# Reading an Interface Residue by Residue: A Minibinder for a DUF3320 Domain Protein

The target is a DUF3320 domain-containing protein from Hyphomicrobiales, and the sequence used may be one domain of it. The binder is a 64-residue minibinder.

Target sequence: MAQTQPDPDAVDKQTSESAQNGDGRFRIADLSSFHADPDKFFDFSYRQTLHDMVQAVIEAEAPVREDILAQRIARAHGWQRTGRRIRDQIAKHLREVDRTDESSGDFLWKKGTVASRVAYRPPAGPAHRRAVGEIAIAELSDVVEANLALLDEDDPPLVLARLIDVERLSASARSRLEEAIERTRP

Starting design: SREAQARELVRRLEPGERAGDKKAQLVASMVRFALRLNNFGPTLWRFLAKEARKAIERLARERR

Predicted starting complex, target first:
Amino acid sequence: MAQTQPDPDAVDKQTSESAQNGDGRFRIADLSSFHADPDKFFDFSYRQTLHDMVQAVIEAEAPVREDILAQRIARAHGWQRTGRRIRDQIAKHLREVDRTDESSGDFLWKKGTVASRVAYRPPAGPAHRRAVGEIAIAELSDVVEANLALLDEDDPPLVLARLIDVERLSASARSRLEEAIERTRP
Amino acid sequence: SREAQARELVRRLEPGERAGDKKAQLVASMVRFALRLNNFGPTLWRFLAKEARKAIERLARERR
């Protein structure tokens, strides 16, 4: 394994504190830099653009539900729905990702990164909030593992909801949080 | 800032934590979790601030 060499030319560029490469927050992928063209979506000449957009969503959001990724791509093309033809076209660009089947849907992962626990990503702001079912179980497990004393509370799913900034706990959201709690119990 | 207030709440909970008070331990753990992530959404913050202040006030009464 080769060691990384330091960059001897970086001295004159250190005018601020070290910029963190990612602050650990969840952000919806910014697809605005791509030249999205809905008229070309199914054209062979567009396949590289679509591939790059799909990979940008994976890079920014994974682990991410496949239907949410499809919604990102559709919205970038001015569409509100993702019909089967659109989903099939997107799926052609998902051969190099890993998948997990969870109670709330299929999650896409960067290849080789599937894990039972990954760092929870709080939203970067209100526009980046995720529903409980949109958060991979591995992220929810991280919150439970970091706060094990919650297991002794009268209503552990409610405490977990508060920890991820969820005020109203629907029945489906409660069930998913219970699942994350049960995964943590020995 | 919420970060500064959170650090103060942890500081005020530390005597209870050292004394083995389970609620003080839990609340301090949750506030430290929020600090580590720099994550102070309004629902989370309202919950933490309320629970921390309740625990701190209870601990103060128990010392009398």

Everything here is computed: the structures are predictions, and each binding verdict rests on interface scores taken from them, not on a measurement.

In the starting model, helices 2 and 3 of the binder, and the loop between them, lay against the target. From helix 2, Leu26 touched the target's Ala149, Leu150 and Glu153, Met30 reached Leu163, and Phe33 sat among Val143, Ala146, Asn147 and Leu163. Lys23 formed a salt bridge with Glu153. In the loop, the backbone of Asn38 hydrogen-bonded to the target's Arg25, and Asn39 rested against Pro122. On helix 3, the backbones of Thr43 and Leu44 hydrogen-bonded to Asp165, Arg46 paired with Glu167, and Phe47 lay against Arg162.

Each candidate below changed the incumbent, the best design up to that point.

## 1. Leu26→Phe

This substitution was on helix 2, where Leu26 touched the target's Ala149, Leu150 and Glu153. The candidate scored above the starting design and became the incumbent, so Phe26 was carried forward. Phe26 met the same three residues. The likely gain is size: an aromatic ring offers more surface to the nonpolar Ala149 and Leu150.

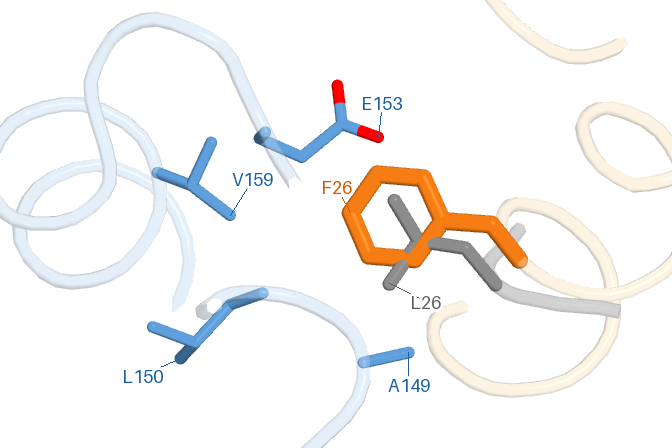
Close-up of Leu26→Phe, with the old side chain in gray, the new one in orange and target residues Ala149, Leu150, Glu153 and Val159 in blue. The close-ups each come from a single predicted structure, whose polar contacts are dashed; the text counts only contacts that most of the models share.

## 2. Phe33→His

Phe33, further along helix 2, was in contact with the target's Val143, Ala146, Asn147 and Leu163. Replacing it with His was predicted to diminish binding by a large margin, and the incumbent stayed. His33 held no steady contact with the target, though the backbone of Leu37 picked up a hydrogen bond to Arg25. A smaller, more polar ring probably suits this mostly nonpolar patch poorly.

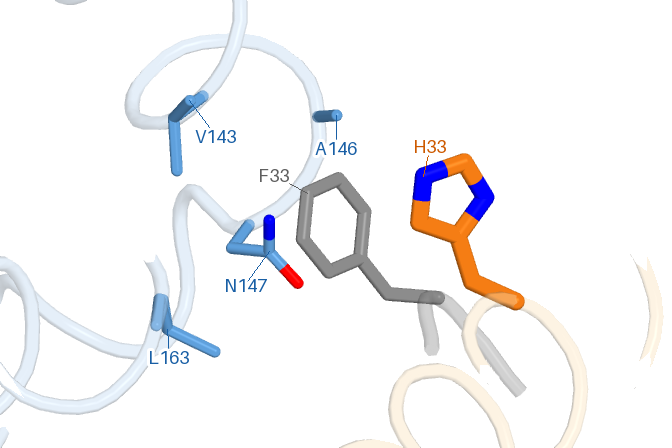
Close-up of Phe33→His beside target residues Val143, Ala146, Asn147 and Leu163.

## 3. Leu37→Trp and Asn39→Leu

Leu37, at the end of helix 2, touched the target's Tyr120 and Pro122, and Asn39 in the loop also met Pro122. With both substitutions, predicted affinity fell far below the incumbent's, which was kept. The model did not place the new side chains reliably, so their contacts cannot be read. Nor can the blame be divided between the two.

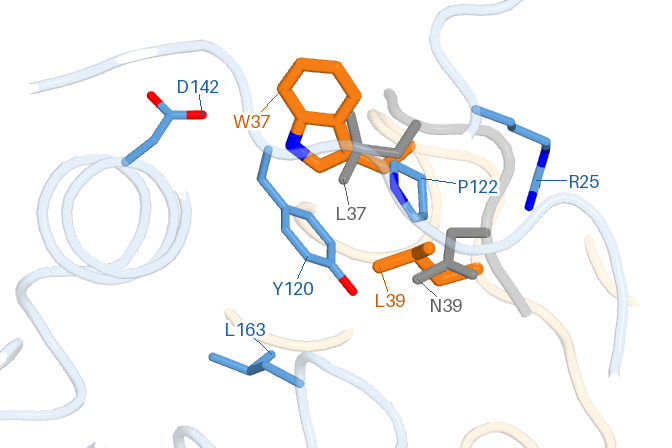
Close-up of Leu37→Trp and Asn39→Leu, with target residues Arg25, Tyr120, Pro122, Asp142 and Leu163.

## 4. Phe47→Trp

On helix 3, Phe47 lay against the target's Arg162. Trp in its place was expected to hurt binding, plainly though not drastically, and the incumbent held. Trp47 still touched Arg162, so the contacts do not explain the drop. The larger side chain may simply fit less well.

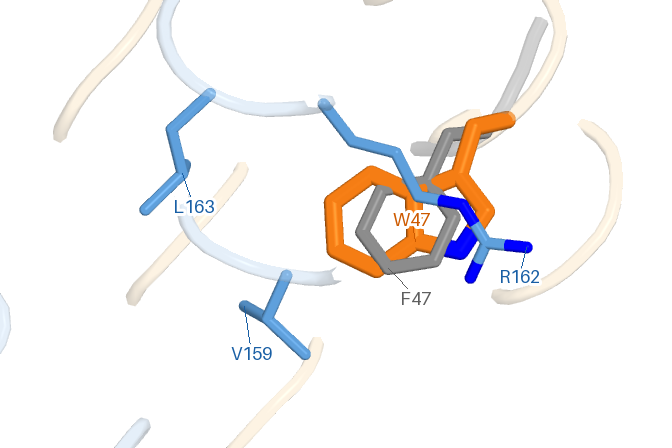
Close-up of Phe47→Trp near target residues Val159, Arg162 and Leu163.

## 5. Pro42→Leu

Pro42, on helix 3, made only slight contact with the target's Arg129 and Asp165. The Leu candidate scored far below the incumbent and was dropped. Leu42 kept a marginal touch on Asp165 and lost the one on Arg129, a change too small to account for so large a fall.

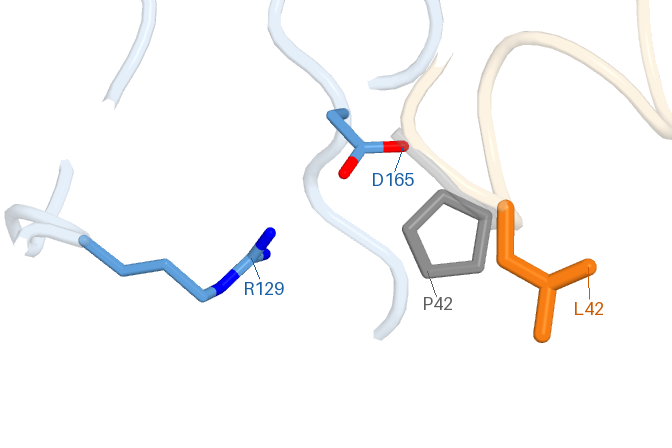
Close-up of Pro42→Leu with target residues Arg129 and Asp165.

## 6. Lys22→Arg, Ala34→Ile, Thr43→Val and Leu44→Thr

Two of these four substitutions were on helix 2, where neither Lys22 nor Ala34 had a steady contact. The other two were on helix 3. Thr43 touched the target's Asp165, Val166 and Glu167, with a backbone hydrogen bond to Asp165 and another hydrogen bond to Glu167. Leu44 met Leu163 and Asp165, and its backbone also bonded to Asp165.

Together the changes were predicted to boost binding, and all four joined the incumbent. Arg22 formed a salt bridge with Asp152, and Ile34 reached Leu163. Val43 kept its backbone bond but lost the hydrogen bond to Glu167. Thr44 kept its backbone bond too, and its side chain added hydrogen bonds to the backbones of Arg162 and Asp165. Elsewhere, Leu37 gained a backbone hydrogen bond to Arg25, while Phe33 let go of Leu163. The new polar and nonpolar contacts plausibly helped, but no single substitution can claim the credit.

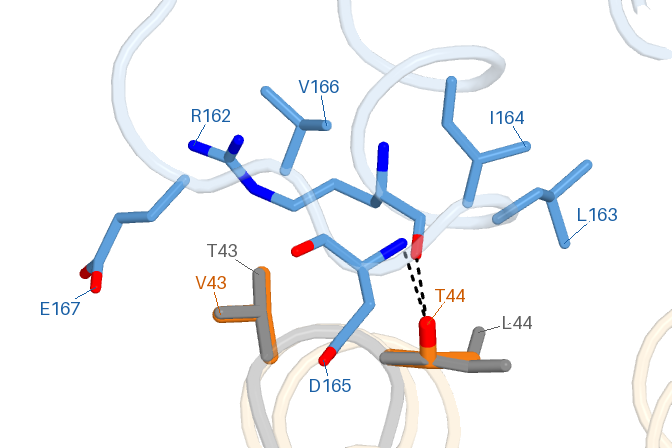
Close-up of Thr43→Val and Leu44→Thr, with target residues Arg162, Leu163, Ile164, Asp165, Val166 and Glu167.

## 7. Pro42→Met

Position 42 changed again, this time in the updated incumbent, where Pro42 only grazed the target's Asp165. Predicted affinity was essentially unchanged, so the incumbent stayed. Met42 grazed Asp165 as well. Thr44 gained a hydrogen bond to Asp165 and Arg46 lost its salt bridge with Glu167, two shifts that may have offset each other.

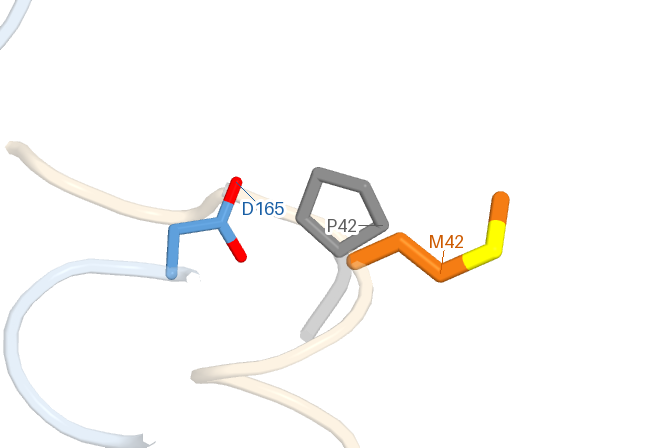
Close-up of Pro42→Met beside target residue Asp165.

## 8. Ile34→Glu and Phe47→Asp

Ile34 touched the target's Leu163, and Phe47 touched Val159 and Arg162. Exchanging both for acidic residues was expected to hurt badly, and the candidate was set aside. Neither new side chain had a trustworthy position in the model. Putting charge where nonpolar side chains had met Leu163 and Val159 is a reasonable suspect, but the two effects cannot be separated.

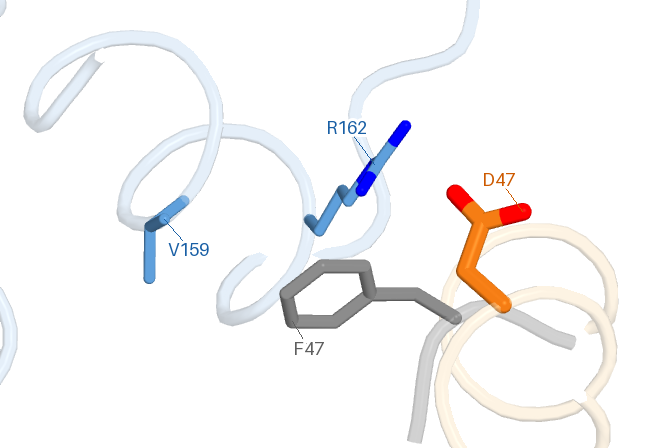
Close-up of Phe47→Asp with target residues Val159 and Arg162.

## 9. Phe26→Tyr and Arg46→Met

Phe26 sat on the target's Ala149, Leu150 and Glu153, while Arg46 held its salt bridge with Glu167. The pair of substitutions scored below the incumbent, which remained in place. Tyr26 kept all three contacts. Met46 had no steady contact, and Val43 newly touched Val166. The lost salt bridge and the added hydroxyl of Tyr are both possible causes, and this candidate cannot tell them apart.

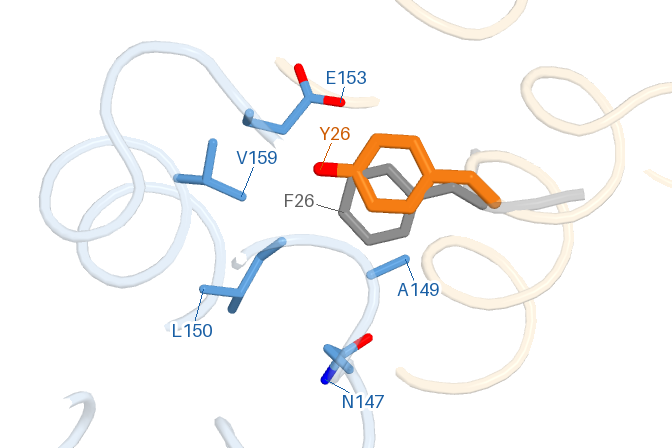
Close-up of Phe26→Tyr near target residues Asn147, Ala149, Leu150, Glu153 and Val159.

## 10. Met30→Leu and Asn38→Gly

Met30 on helix 2 touched the target's Leu163, and the backbone of Asn38 in the loop hydrogen-bonded to Arg25. With both changed, predicted affinity rose, and Leu30 and Gly38 entered the incumbent. Leu30 met Asn147 as well as Leu163. Gly38 kept the backbone bond to Arg25, which needs no side chain, although Leu37 lost its own. The wider contact of Leu30 may have helped, but Gly38 could have contributed too.

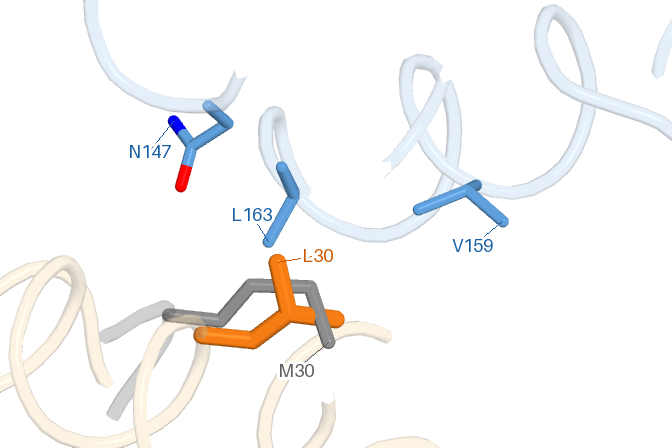
Close-up of Met30→Leu with target residues Asn147, Val159 and Leu163.

## 11. Asn39→Trp

Asn39 rested on the target's Pro122, and its side chain hydrogen-bonded to the backbone of Leu163. Trp left the score level with the incumbent, which was retained. Trp39 spread over Arg25, Pro122, Pro123, Ile164 and Asp165, and Thr44 newly touched Arg162. The broad aromatic surface probably did no more than repay the lost hydrogen bond.

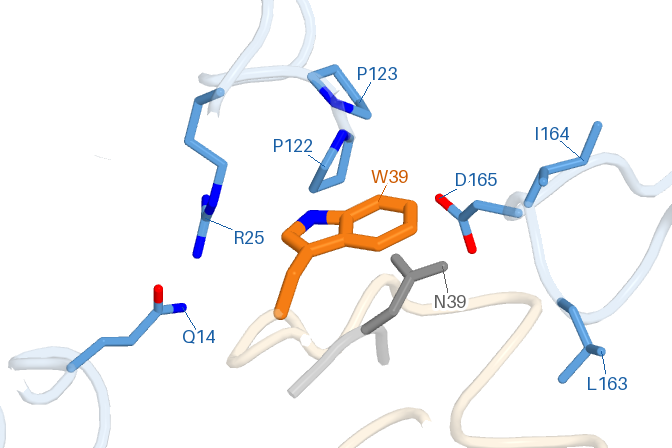
Close-up of Asn39→Trp among target residues Gln14, Arg25, Pro122, Pro123, Leu163, Ile164 and Asp165.

## 12. Phe33→Val

By this stage Phe33 touched the target's Val143, Ala146 and Asn147. Val was predicted to diminish binding severely, so Phe33 stayed. Val33 made no steady contact, and nearby Leu30 lost Asn147 while Leu37 lost Pro122. Val is nonpolar but much smaller than Phe, which suggests that bulk matters here as well as greasiness.

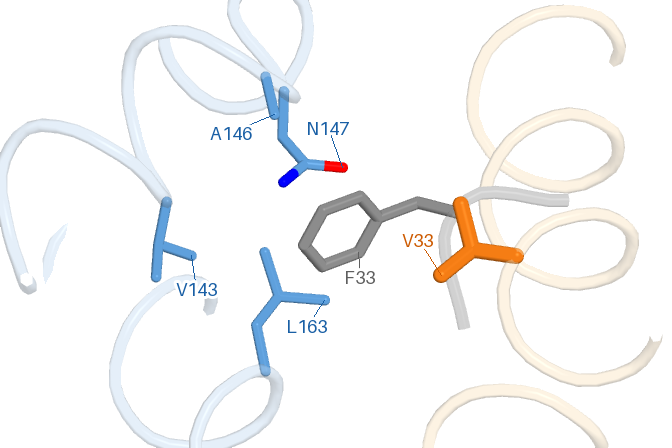
Close-up of Phe33→Val with target residues Val143, Ala146, Asn147 and Leu163.

## 13. Phe26→Leu and Thr44→Ile

Phe26 still covered the target's Ala149, Leu150 and Glu153. The side chain of Thr44 hydrogen-bonded to Asp165 and to the backbones of Arg162 and Asp165, and its own backbone bonded to Asp165. This double substitution sent the score far below the incumbent's. Leu26 lost Leu150. Ile44 touched Leu163 and Asp165 and kept the backbone bond, but had no side-chain hydrogen bonds. Phe47 gained Val159, and Ile34 lost Leu163. Less aromatic surface and fewer polar bonds could each have contributed.

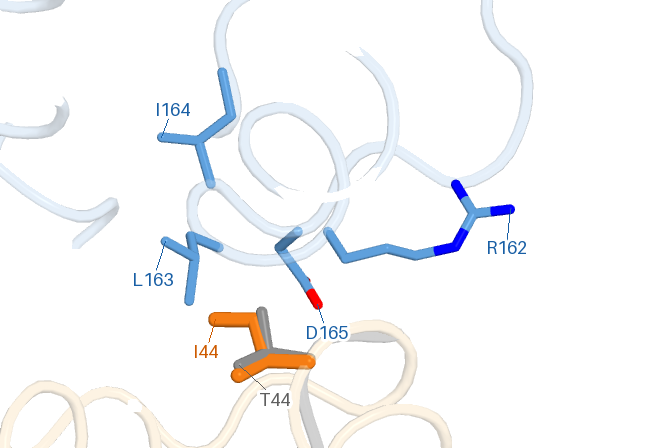
Close-up of Thr44→Ile near target residues Arg162, Leu163, Ile164 and Asp165.

## 14. Arg46→Met

Here Arg46, partner of the target's Glu167 in a salt bridge, changed alone. The result was a tie with the incumbent, which was kept. Met46 made no steady contact, while the side chain of Asn39 gained a hydrogen bond to the backbone of Pro123. The salt bridge seems to carry little weight in the prediction, or its loss was offset.

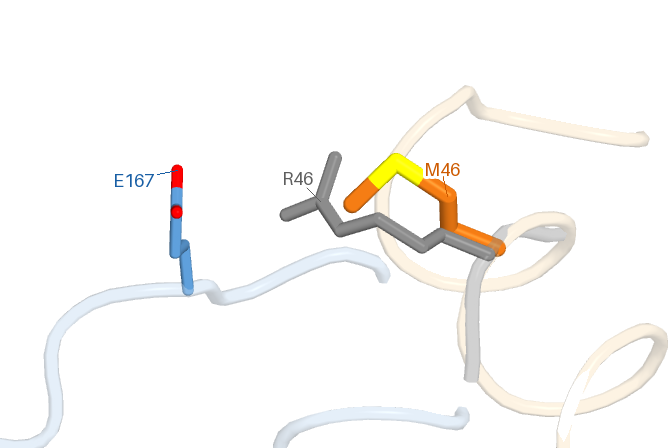
Close-up of Arg46→Met beside target residue Glu167.

## 15. Phe33→Thr, Asn39→Leu, Gly41→Arg and Phe47→Gln

Before the change, Phe33 touched the target's Val143, Ala146 and Asn147, and Asn39 held Pro122 and the backbone of Leu163. Gly41 brushed Asp165, and Phe47 met Arg162. All four substitutions together were expected to hurt binding greatly, and the incumbent stood. None of the new side chains was placed with confidence. Losing two aromatic contacts at once may be part of the reason, but the shares cannot be assigned.

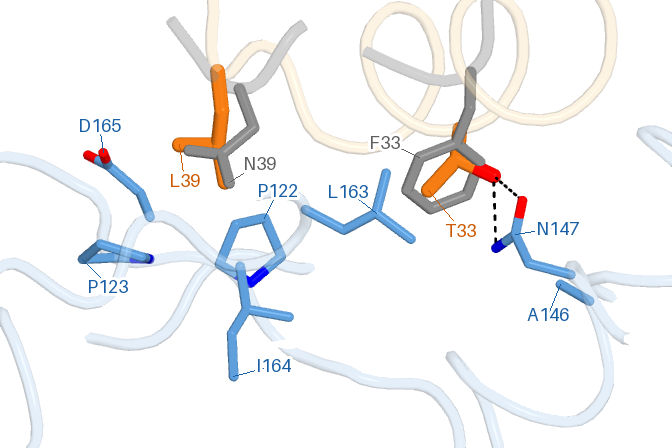
Close-up of Asn39→Leu and Phe33→Thr, with target residues Pro122, Pro123, Ala146, Asn147, Leu163, Ile164 and Asp165.

## 16. Asn39→Pro

Asn39 again started with its contact on the target's Pro122 and its hydrogen bond to the backbone of Leu163. Pro made no real difference to predicted affinity, and the incumbent was kept. Both Asn39 contacts disappeared. The backbones of Pro39 and Leu37 now hydrogen-bonded to Arg25 in place of Gly38, and Phe47 gained Val159. These exchanges may have balanced out.

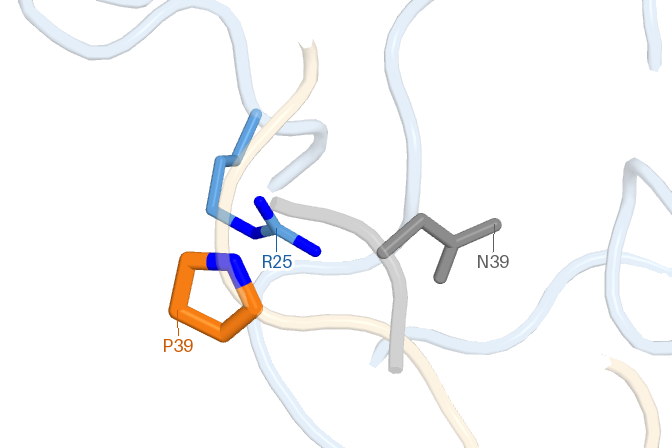
Close-up of Asn39→Pro near target residue Arg25, with the old binder laid onto the new pose.

## 17. Phe33→Asn and Val43→Ile

Phe33 had its usual contacts with the target's Val143, Ala146 and Asn147. Val43 touched Asp165, Val166 and Glu167 and bonded to Asp165 through its backbone. The candidate scored far below the incumbent. Asn33 only skimmed Asn147. Ile43 kept the backbone bond but lost Val166. Phe47 gained Val159, while Ile34 lost Leu163 and Leu37 lost both Tyr120 and Pro122. A small polar side chain at 33 is the likelier culprit, given how His and Val fared there, though Ile43 was not tested alone.

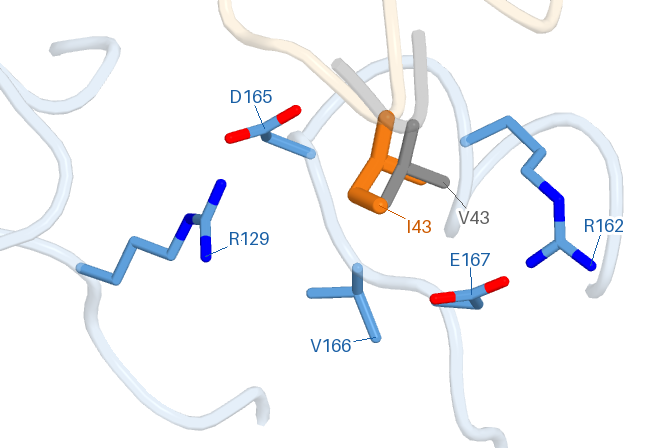
Close-up of Val43→Ile with target residues Arg129, Arg162, Asp165, Val166 and Glu167.

## The best design

The candidate from trial 10 finished as the overall best, with a predicted affinity far above that of the starting design. It carries Arg22, Phe26, Leu30, Ile34, Gly38, Val43 and Thr44.

Final design: SREAQARELVRRLEPGERAGDRKAQFVASLVRFILRLGNFGPVTWRFLAKEARKAIERLARERR

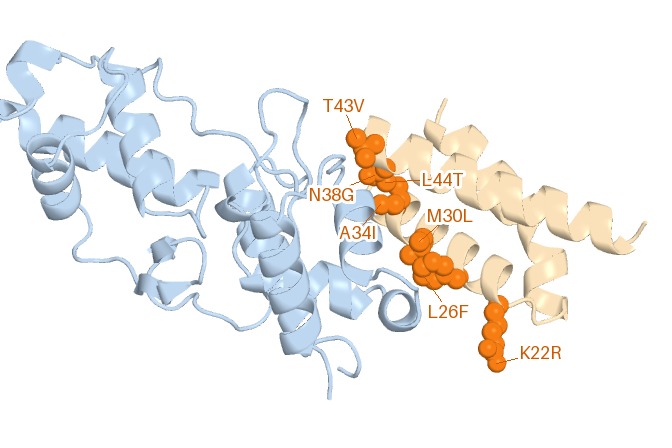
The whole final complex, with the target in pale blue, the binder in pale orange and the side chains that differ from the start as orange spheres.

## What this target wants from a binder

The predictions favor a nonpolar face on helix 2, laid against the target's Val143 to Leu150 stretch and Leu163. Position 33 is the clearest case: it wants Phe. His and Val each failed badly alone, and Thr and Asn failed in combinations. Position 26 also favors Phe, which beat Leu directly. Tyr looks less suitable, since it lost alongside Arg46→Met, a change that proved neutral alone in a later incumbent. Leu30 and Ile34 fit the same nonpolar pattern, but both arrived with other substitutions.

On helix 3, Phe47 is favored over Trp; Asp and Gln appeared there only in failed combinations. Thr44 can bond to the target's backbone around Arg162 and Asp165, and Ile there coincided with a large loss, though Phe26 had changed too. Val43 supplies a backbone bond to Asp165 that Thr and Ile also made.

The loop is more forgiving. Position 39 accepted Asn, Trp or Pro equally well, while Leu was seen only in failed groups. Gly38 can hold Arg25 through its backbone. The salt bridge from Arg46 to Glu167 looks dispensable. Position 42 gives no simple rule: Met was neutral, yet Leu did badly in an earlier incumbent.

Above all, the predictions advise against shrinking Phe33 or making it polar, and urge caution about placing charge where helices 2 and 3 meet the target's nonpolar surface.